Side-chain replacements in a minibinder for a DUF2808 protein

The binder covers a mostly loop-and-strand surface on a DUF2808 domain-containing protein from Gloeobacterales, where exposed phenylalanines and other nonpolar side chains lie among arginines and a few acidic residues.

Target sequence: MINRRTFAFALLGSLALALPSLAQNSFSQRINATILAGETFVGQFLPSRGARRISAIVRCEVKATAYLDISNDIFNEDSIVLGASSVELKPKQAQILIVPAGLIDIQGVRIRVVNEDKTFGTVYATISVSR

The binder is a 92-residue helical protein that meets this surface with its third and fourth helices.

Starting binder sequence: ARAEYEEIIRLLRRFEREYVAGYPAARKVVRDAIAAFKEAMRIGATKEEAQEVFMEFFRGTYEERVFLPRHPEIKEAMYDLMAEIRDAIIEI

The two are predicted to dock like this:
């Protein structure tokens, strides 16, 4: 409850702070990774049991495809559903991925990013789980 | 934020006692997490810093990849624990 107040605070600069209530209702994993040409970054699973919303914002310096993979048993490779959500990224273009509402009561979610370009590039992603 | 950290530590101590007390490697992962969240509480760590501590705890659960498939009841408790800690961190 403590964090619900933005704070009056930042009188003139408070516009950025006027959105904290949305951020304060989520757990976020930030990823910053360099991916060699033609290679794939596979993120760590984020435990997602009981979440109401799972989403990611992703951007890559180069052409890429980003996926949200899901699992009902993150310790069993056969339980991973690849690409429950996916998006193509143009260089430096940000995109949003959302796990469809009917799939959100799962044990884990991860981002997977394939570098589709001919040069290495860095991916920047934030995966968020909300109650 | 102190109340949320105290709840996280309470959840971890209960899990240690009830589920992994007889499993030294798993117990060590939980004890290391308790120490890390106590330090986070002591320094007034931000929500983002608490999220990183949580992800390190999860990464440190390597025994889960070998251990947990053999112990379904502990696996279920671990999924519940992870969700409860994550939800406490959301409130920081």
């Amino acid at each position: 409850m403590i964090n619900r107040r933005t704070f009056a605070f930042a009188l003139l600069g408070s516009l950025a702070l006027a959105l904290p209530s949305l951020a304060q209702n989520s757990f976020s994993q930030r990823i910053n990774a360099t991916i060699l040409a033609g290679e794939t970054f596979v993120g760590q699973f984020l435990p997602s049991r009981g979440a109401r919303r799972i989403s990611a914002i992703v951007r890559c310096e180069v052409k890429a495809t980003a996926y949200l993979d899901i699992s009902n048993d993150i310790f069993n490779e056969d339980s991973i559903v690849l690409g429950a959500s996916s998006v193509e990224l143009k260089p430096k273009q940000a995109q949003i991925l959302i796990v469809p509402a009917g799939l959100i009561d799962i044990q884990g979610v991860r981002i997977r990013v394939v570098n589709e370009d001919k040069t290495f590039g860095t991916v920047y992603a934030t995966i968020s789980v909300s109650r | 934020a102190r109340a949320e950290y105290e709840e996280i530590i309470r959840l971890l101590r209960r899990f240690e006692r009830e589920y992994v007390a007889g499993y030294p490697a798993a117990r060590k992962v939980v004890r290391d997490a308790i120490a890390a969240f106590k330090e986070a509480m002591r320094i007034g760590a931000t929500k983002e810093e608490a999220q990183e501590v949580f992800m390190e705890f999860f990464r440190g659960t390597y025994e889960e990849r070998v251990f947990l498939p053999r112990h379904p009841e502990i696996k279920e408790a671990m999924y519940d624990l992870m969700a409860e800690i994550r939800d406490a961190i959301i409130e920081i």

Every structure here comes from a model, and every effect on binding is predicted by scoring those structures, with nothing measured. Each mutant is made from the best design so far, initially the starting binder, and compared with it.

1. What does E76Y, in helix 4, do to the design? Prediction: E76Y is computed to be strongly unfavorable. The binder's Glu76 forms a salt bridge with target Arg49, and with tyrosine there the binder cannot be placed reliably. A bulky, neutral ring is probably a poor substitute for the negative charge beside this arginine.

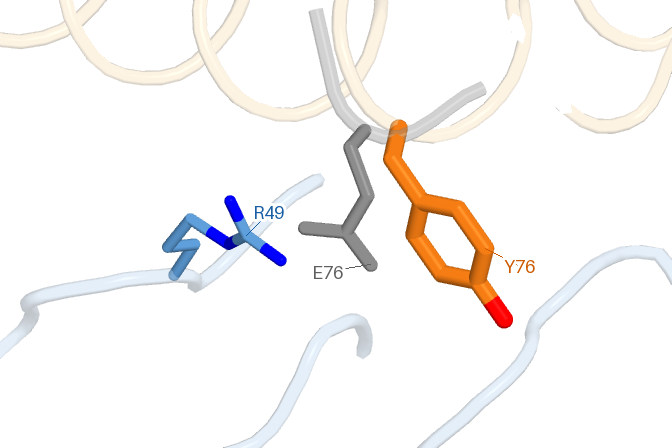
E76Y overlaid on the earlier pose beside target Arg49, with the old side chain gray, the new one orange and the target blue. The close-ups each come from a single predicted structure, whose polar contacts are dashed; the text goes by what most predictions agree on, which may be fewer bonds.

2. How does E64A in helix 3 fare together with E76Q? Prediction: The pair is far inferior by the score. Binder Glu64 has no lasting contact with the target, while glutamine keeps the shape of Glu76 but lacks its charge. No dependable pose emerges. Loss of the bridge to target Arg49 would explain both mutants at position 76, although E64A may contribute.

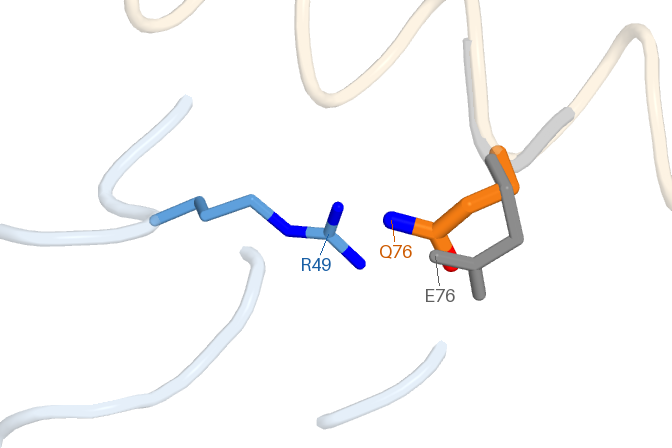
E76Q superimposed on the earlier pose, with target Arg49.

3. What follows from combining R59F and E64N in helix 3? Prediction: Together they are predicted to diminish binding greatly. Binder Arg59 hydrogen-bonds to target Gln44, which a phenylalanine side chain cannot do, whereas Glu64 has no steady partner to lose. The mutant's placement is uncertain, and neither replacement can be blamed alone.

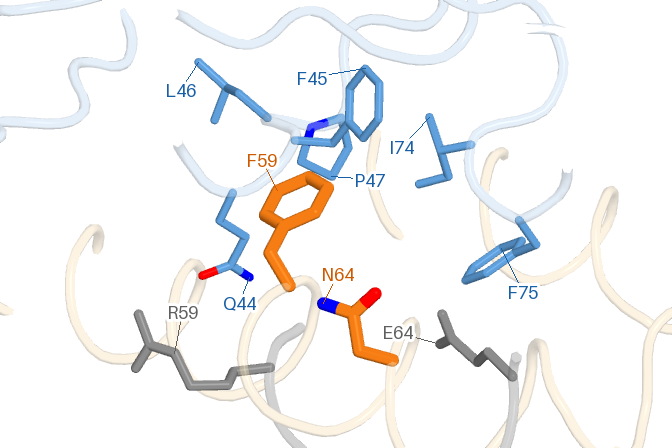
R59F and E64N on the earlier pose, with target Gln44, Phe45, Leu46, Pro47, Ile74 and Phe75.

4. Does K75R, in helix 4, make a difference? Prediction: K75R is computed to be highly unfavorable. Binder Lys75 lies against target Asp73 and Phe75 and forms a salt bridge with the aspartate. Arginine keeps the charge, yet gives no trustworthy model of the complex, so its broader tip may not fit this spot.

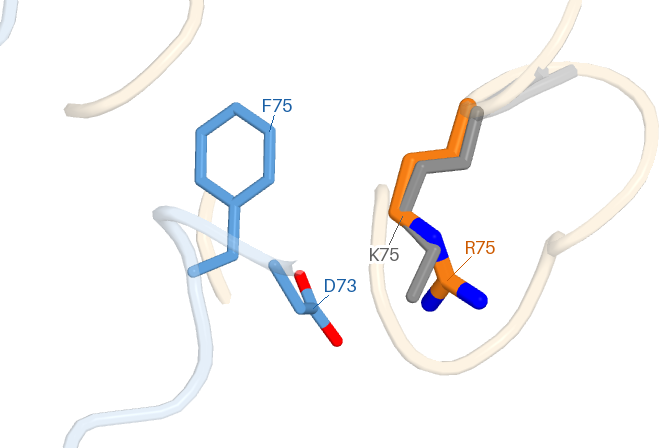
K75R overlaid on the earlier pose, with target Asp73 and Phe75.

5. What is the effect of Q51E, in helix 3? Prediction: Q51E is predicted to boost binding and is carried forward. Like the glutamine, Glu51 rests against target Phe27 and Ser28 and hydrogen-bonds to the Ser28 backbone. It also adds a salt bridge to target Arg30, the likely source of the gain. Nearby, binder Met55 gains contact with target Gln29 and a backbone hydrogen bond to Gln44, while binder Arg59 loses its bond to Gln44.

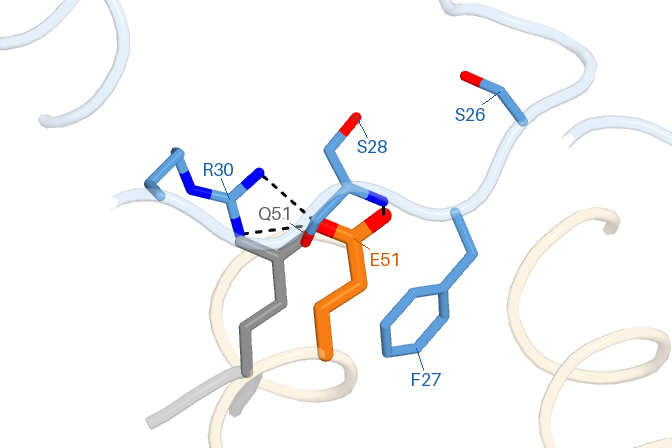
Q51E with target Ser26, Phe27, Ser28 and Arg30.

6. How do D80E and D87E, both in helix 4, perform together? Prediction: By the score, this mutant is far inferior. Binder Asp80 forms a salt bridge with target Arg49, and Asp87 lies against target Arg131. Lengthening both acids leaves no reliable pose, which suggests that reach matters as well as charge at one or both positions.

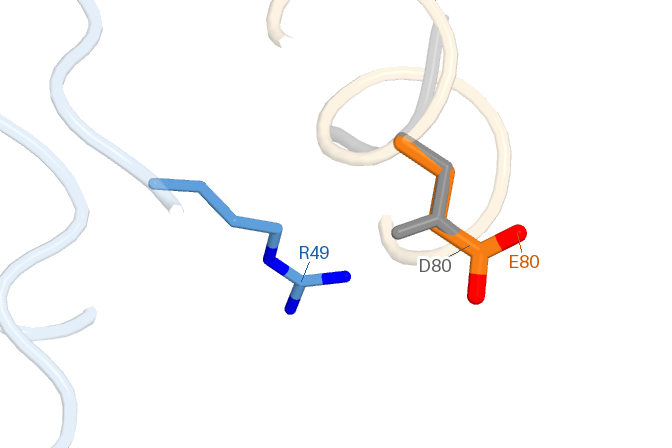
D80E superimposed on the earlier pose, with target Arg49.

7. What happens with M55Q, in helix 3? Prediction: M55Q is predicted to diminish binding sharply. Binder Met55 nestles among target Phe27, Gln29, Gln44 and Leu46, and the mutant has no well-defined bound position. Glutamine is similar in length, but its polar amide is probably costly to bury against phenylalanine and leucine.

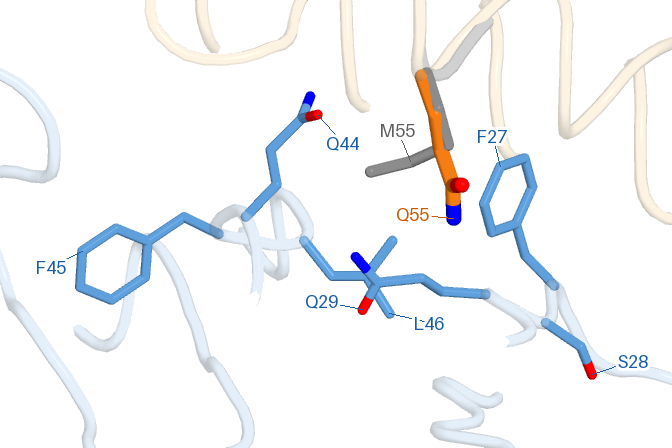
M55Q on the earlier pose, with target residues including Phe27, Gln29, Gln44 and Leu46.

8. How does R65I, in helix 3, compare? Prediction: The replacement is computed to be very unfavorable. Binder Arg65 leans on target Phe75, and with isoleucine the model cannot settle on a complex. A long arginine can lie along an aromatic ring, an arrangement that a short, branched side chain may be unable to copy.

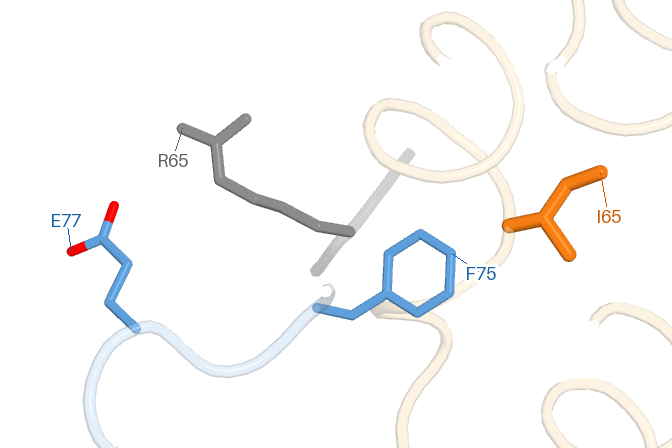
R65I overlaid on the earlier pose, with target Phe75 and Glu77.

9. What does E48F do in helix 3? Prediction: E48F is much inferior by the score. Binder Glu48 sits against target Arg30, while the phenylalanine mutant cannot be docked with confidence. A rigid, nonpolar ring may suit this charged spot less well than a flexible, polar side chain.

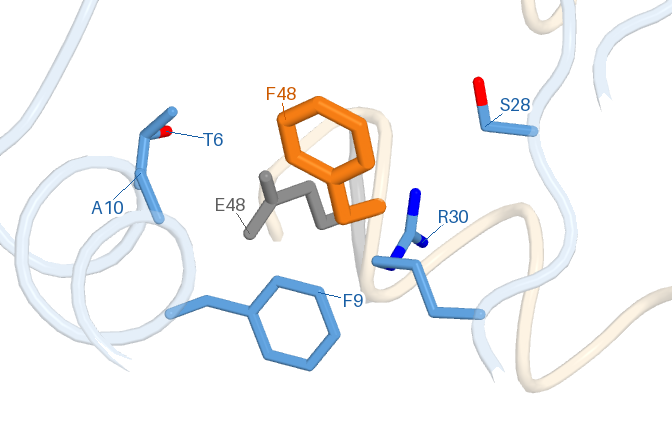
E48F on the earlier pose, with target Thr6, Phe9, Ala10, Ser28 and Arg30.

10. What comes of P69Q, late in helix 3? Prediction: P69Q is computed to be favorable and joins Q51E in the best design so far. Binder Pro69 only grazes target Phe75, whereas Gln69 settles against it, and binder Thr61 now meets the same ring. Fuller enclosure of Phe75 plausibly explains the gain, perhaps helped by a backbone freed from proline's constraint.

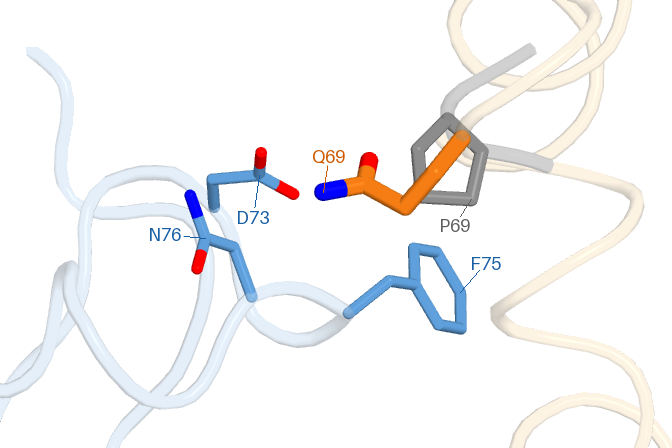
P69Q with target Asp73, Phe75 and Asn76.

11. How does the design respond to E48R? Prediction: E48R is about level by the score and is not kept. In the best design so far, Glu48 both touches target Arg30 and forms a salt bridge with it. Arg48 keeps the contact but brings like charges together. The bridge thus seems dispensable, possibly because binder Glu51 also pairs with Arg30.

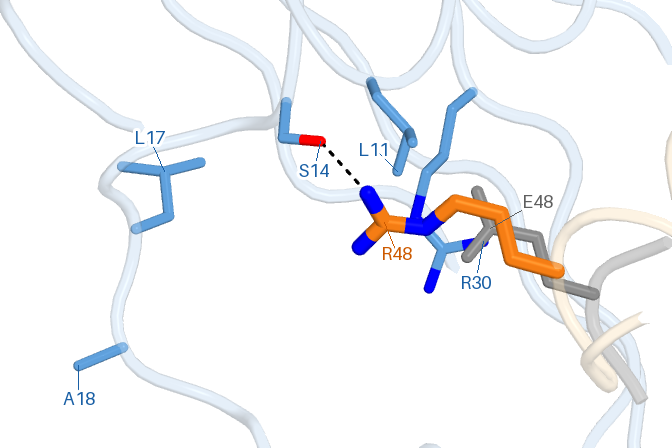
E48R with target Leu11, Ser14, Leu17, Ala18 and Arg30.

12. What if E48R is combined with F58V, also in helix 3? Prediction: This mutant is superior by the score, and both replacements are carried forward. Arg48 again lies against target Arg30. Binder Phe58 touches target Gln44, Phe45, Pro47, Ile74 and Phe75, but Val58 reaches only Pro47, and binder Gln69 gains a hydrogen bond to the Phe75 backbone. Since E48R alone changes little, F58V probably supplies the gain, at least alongside Arg48. The smaller side chain may let its neighbors seat better.

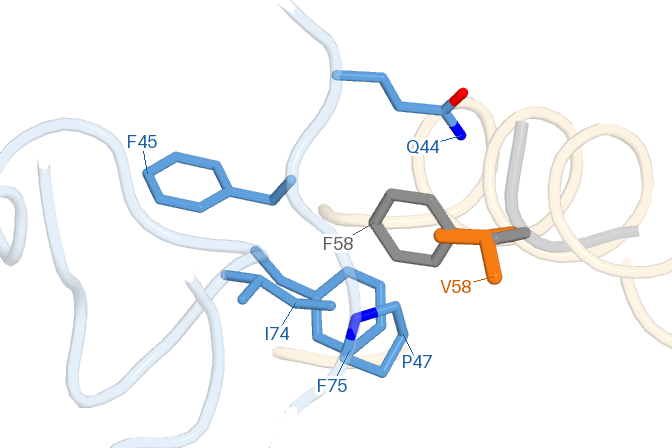
F58V with target Gln44, Phe45, Pro47, Ile74 and Phe75.

13. What is the result of Y79N, in helix 4? Prediction: Y79N is predicted to diminish binding severely. Binder Tyr79 fits among target Arg49, Ile74, Phe75 and Gln107, hydrogen-bonding to Asp73 and the Ile74 backbone. Asn79, apparently too short, holds no stable contact. The binder shifts, losing the hydrogen bonds from its Tyr62 to target Glu77 and from its Gln69 to target Phe75.

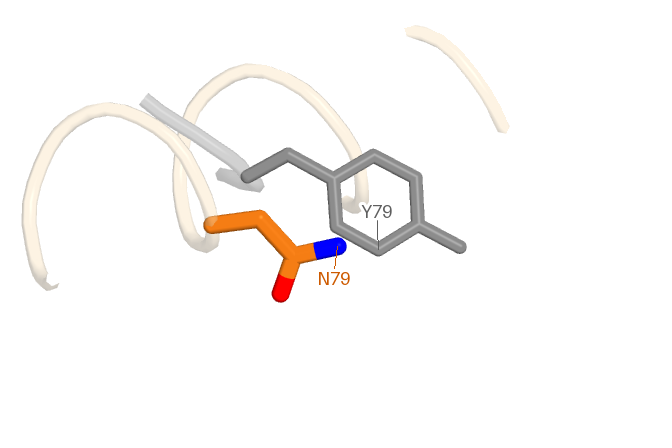
Y79N with the old binder laid onto the new pose and no target residue near enough to draw.

14. How do R48Q and Y79R fare together? Prediction: The combination is computed to be strongly unfavorable. Gln48 removes the like charge beside target Arg30, while Arg79 replaces the well-connected tyrosine and would put a positive charge near target Arg49. No credible pose results. Given Y79N, loss of the tyrosine is the likelier cause, though this mutant does not separate the two.

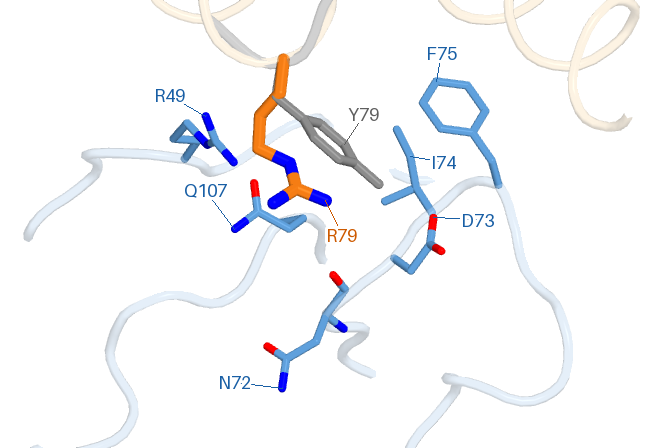
Y79R on the earlier pose, with target Arg49, Asn72, Asp73, Ile74, Phe75 and Gln107.

15. What do K47A and R65F do jointly in helix 3? Prediction: They are predicted to diminish binding greatly. Binder Lys47 hydrogen-bonds to the backbone of target Ser26, and Arg65 rests on target Phe75, while the mutant's pose is unresolved. Alanine's side chain cannot make that bond, and R65I already suggests that position 65 is sensitive, so either replacement could be responsible.

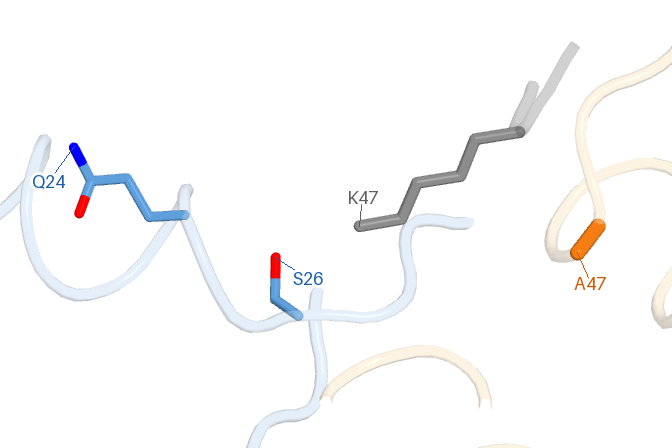
K47A superimposed on the earlier pose, with target Gln24 and Ser26.

16. Does R59E, in helix 3, make a difference? Prediction: R59E is computed to be roughly neutral and is not adopted. In the best design so far, Arg59 touches target Gln44 and once more hydrogen-bonds to it, whereas Glu59 scarcely reaches it. That bond appears to count for little, so its loss alone is unlikely to explain the result for R59F with E64N.

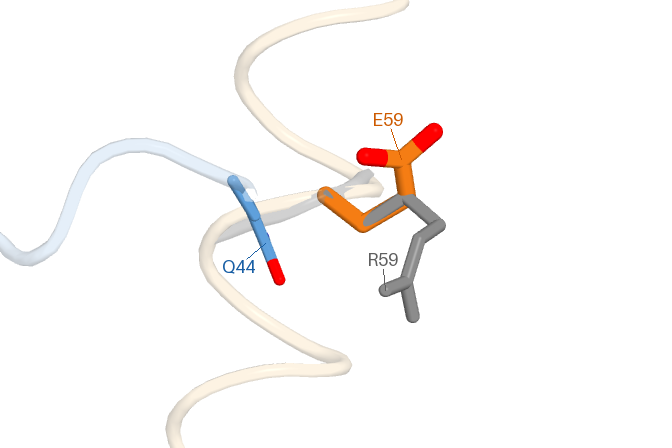
R59E with target Gln44.

17. What follows from R86I, in helix 4? Prediction: Predicted binding is about unchanged, and Arg86 stays. This binder arginine contacts target Phe27 and Val129 and hydrogen-bonds to the backbones of Pro47 and Arg49. Ile86 instead makes nonpolar contact with Phe27 and Pro47, which may compensate. Binder Gln69 also loses its bond to target Phe75, and binder Asp87 its contact with target Arg131, so the contacts do not fully explain the tie.

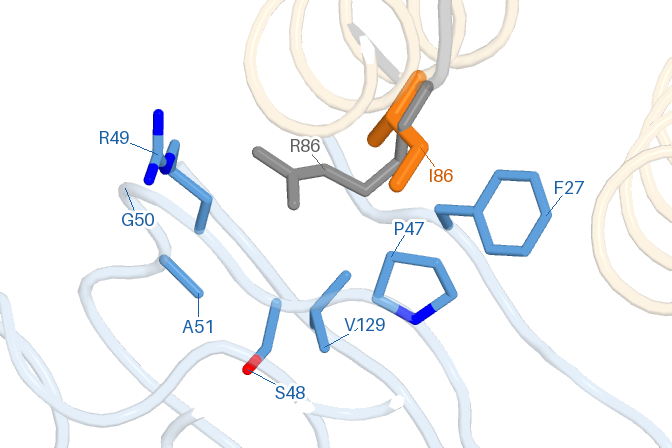
R86I with target residues including Phe27, Pro47, Arg49 and Val129.

18. How does D87F, in helix 4, compare? Prediction: D87F is about equal by the score and is not kept. Binder Asp87 lies against target Arg131, and Phe87 keeps that contact while also reaching Gly50. Binder Arg86 gains contact with target Ser48, but Gln69 loses its bond to the target's Phe75 backbone. These changes may cancel, and position 87 seems not to need a charge.

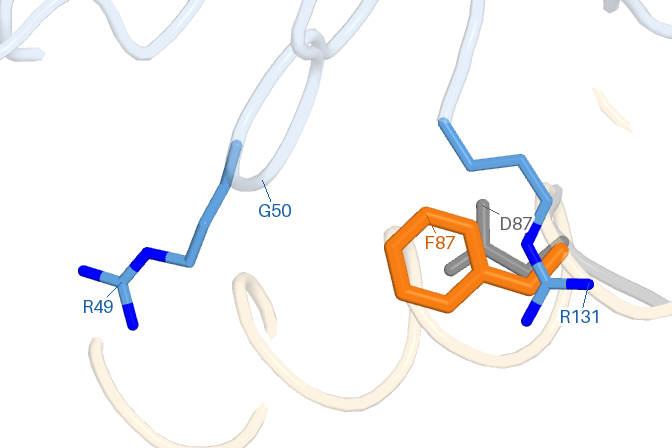
D87F with target Arg49, Gly50 and Arg131.

The best design overall is mutant 12, which carries E48R, Q51E, F58V and P69Q. It is far superior to the starting binder by the score, and its interface is modelled with confidence.

Final binder sequence: ARAEYEEIIRLLRRFEREYVAGYPAARKVVRDAIAAFKEAMRIGATKREAEEVFMEFVRGTYEERVFLQRHPEIKEAMYDLMAEIRDAIIEI

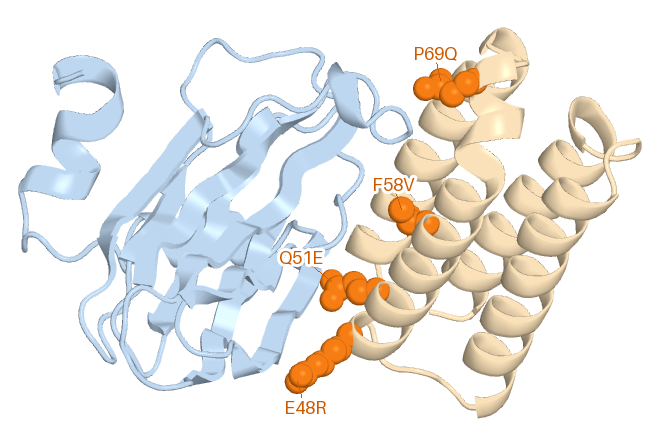
The whole final complex, with the target pale blue, the binder pale orange and the side chains that differ from the start as orange spheres.

The predictions favor a binder that covers the target's Phe27, Pro47 and Phe75 and pairs with the charges around them. On binder helix 3, that means glutamate at 51 for target Arg30, nonpolar methionine at 55 beside target Phe27 and Leu46, and probably a small valine at 58 against target Pro47. Binder Arg65 and Gln69 help enclose target Phe75. On helix 4, the favored set is tyrosine at 79 for its ring and hydrogen bonding, lysine at 75 for target Asp73, and glutamate at 76 with, less certainly, aspartate at 80 for target Arg49.

Binder positions 48, 59, 86 and 87 allow some latitude, accepting arginine, glutamate, isoleucine and phenylalanine respectively. The predictions argue against an aromatic ring at 48 or 76, a polar amide at 55, isoleucine at 65 and the loss of Tyr79. They also disfavor K75R and the pairing of D80E with D87E, so keeping a charge appears to be insufficient when the side chain's length or shape changes.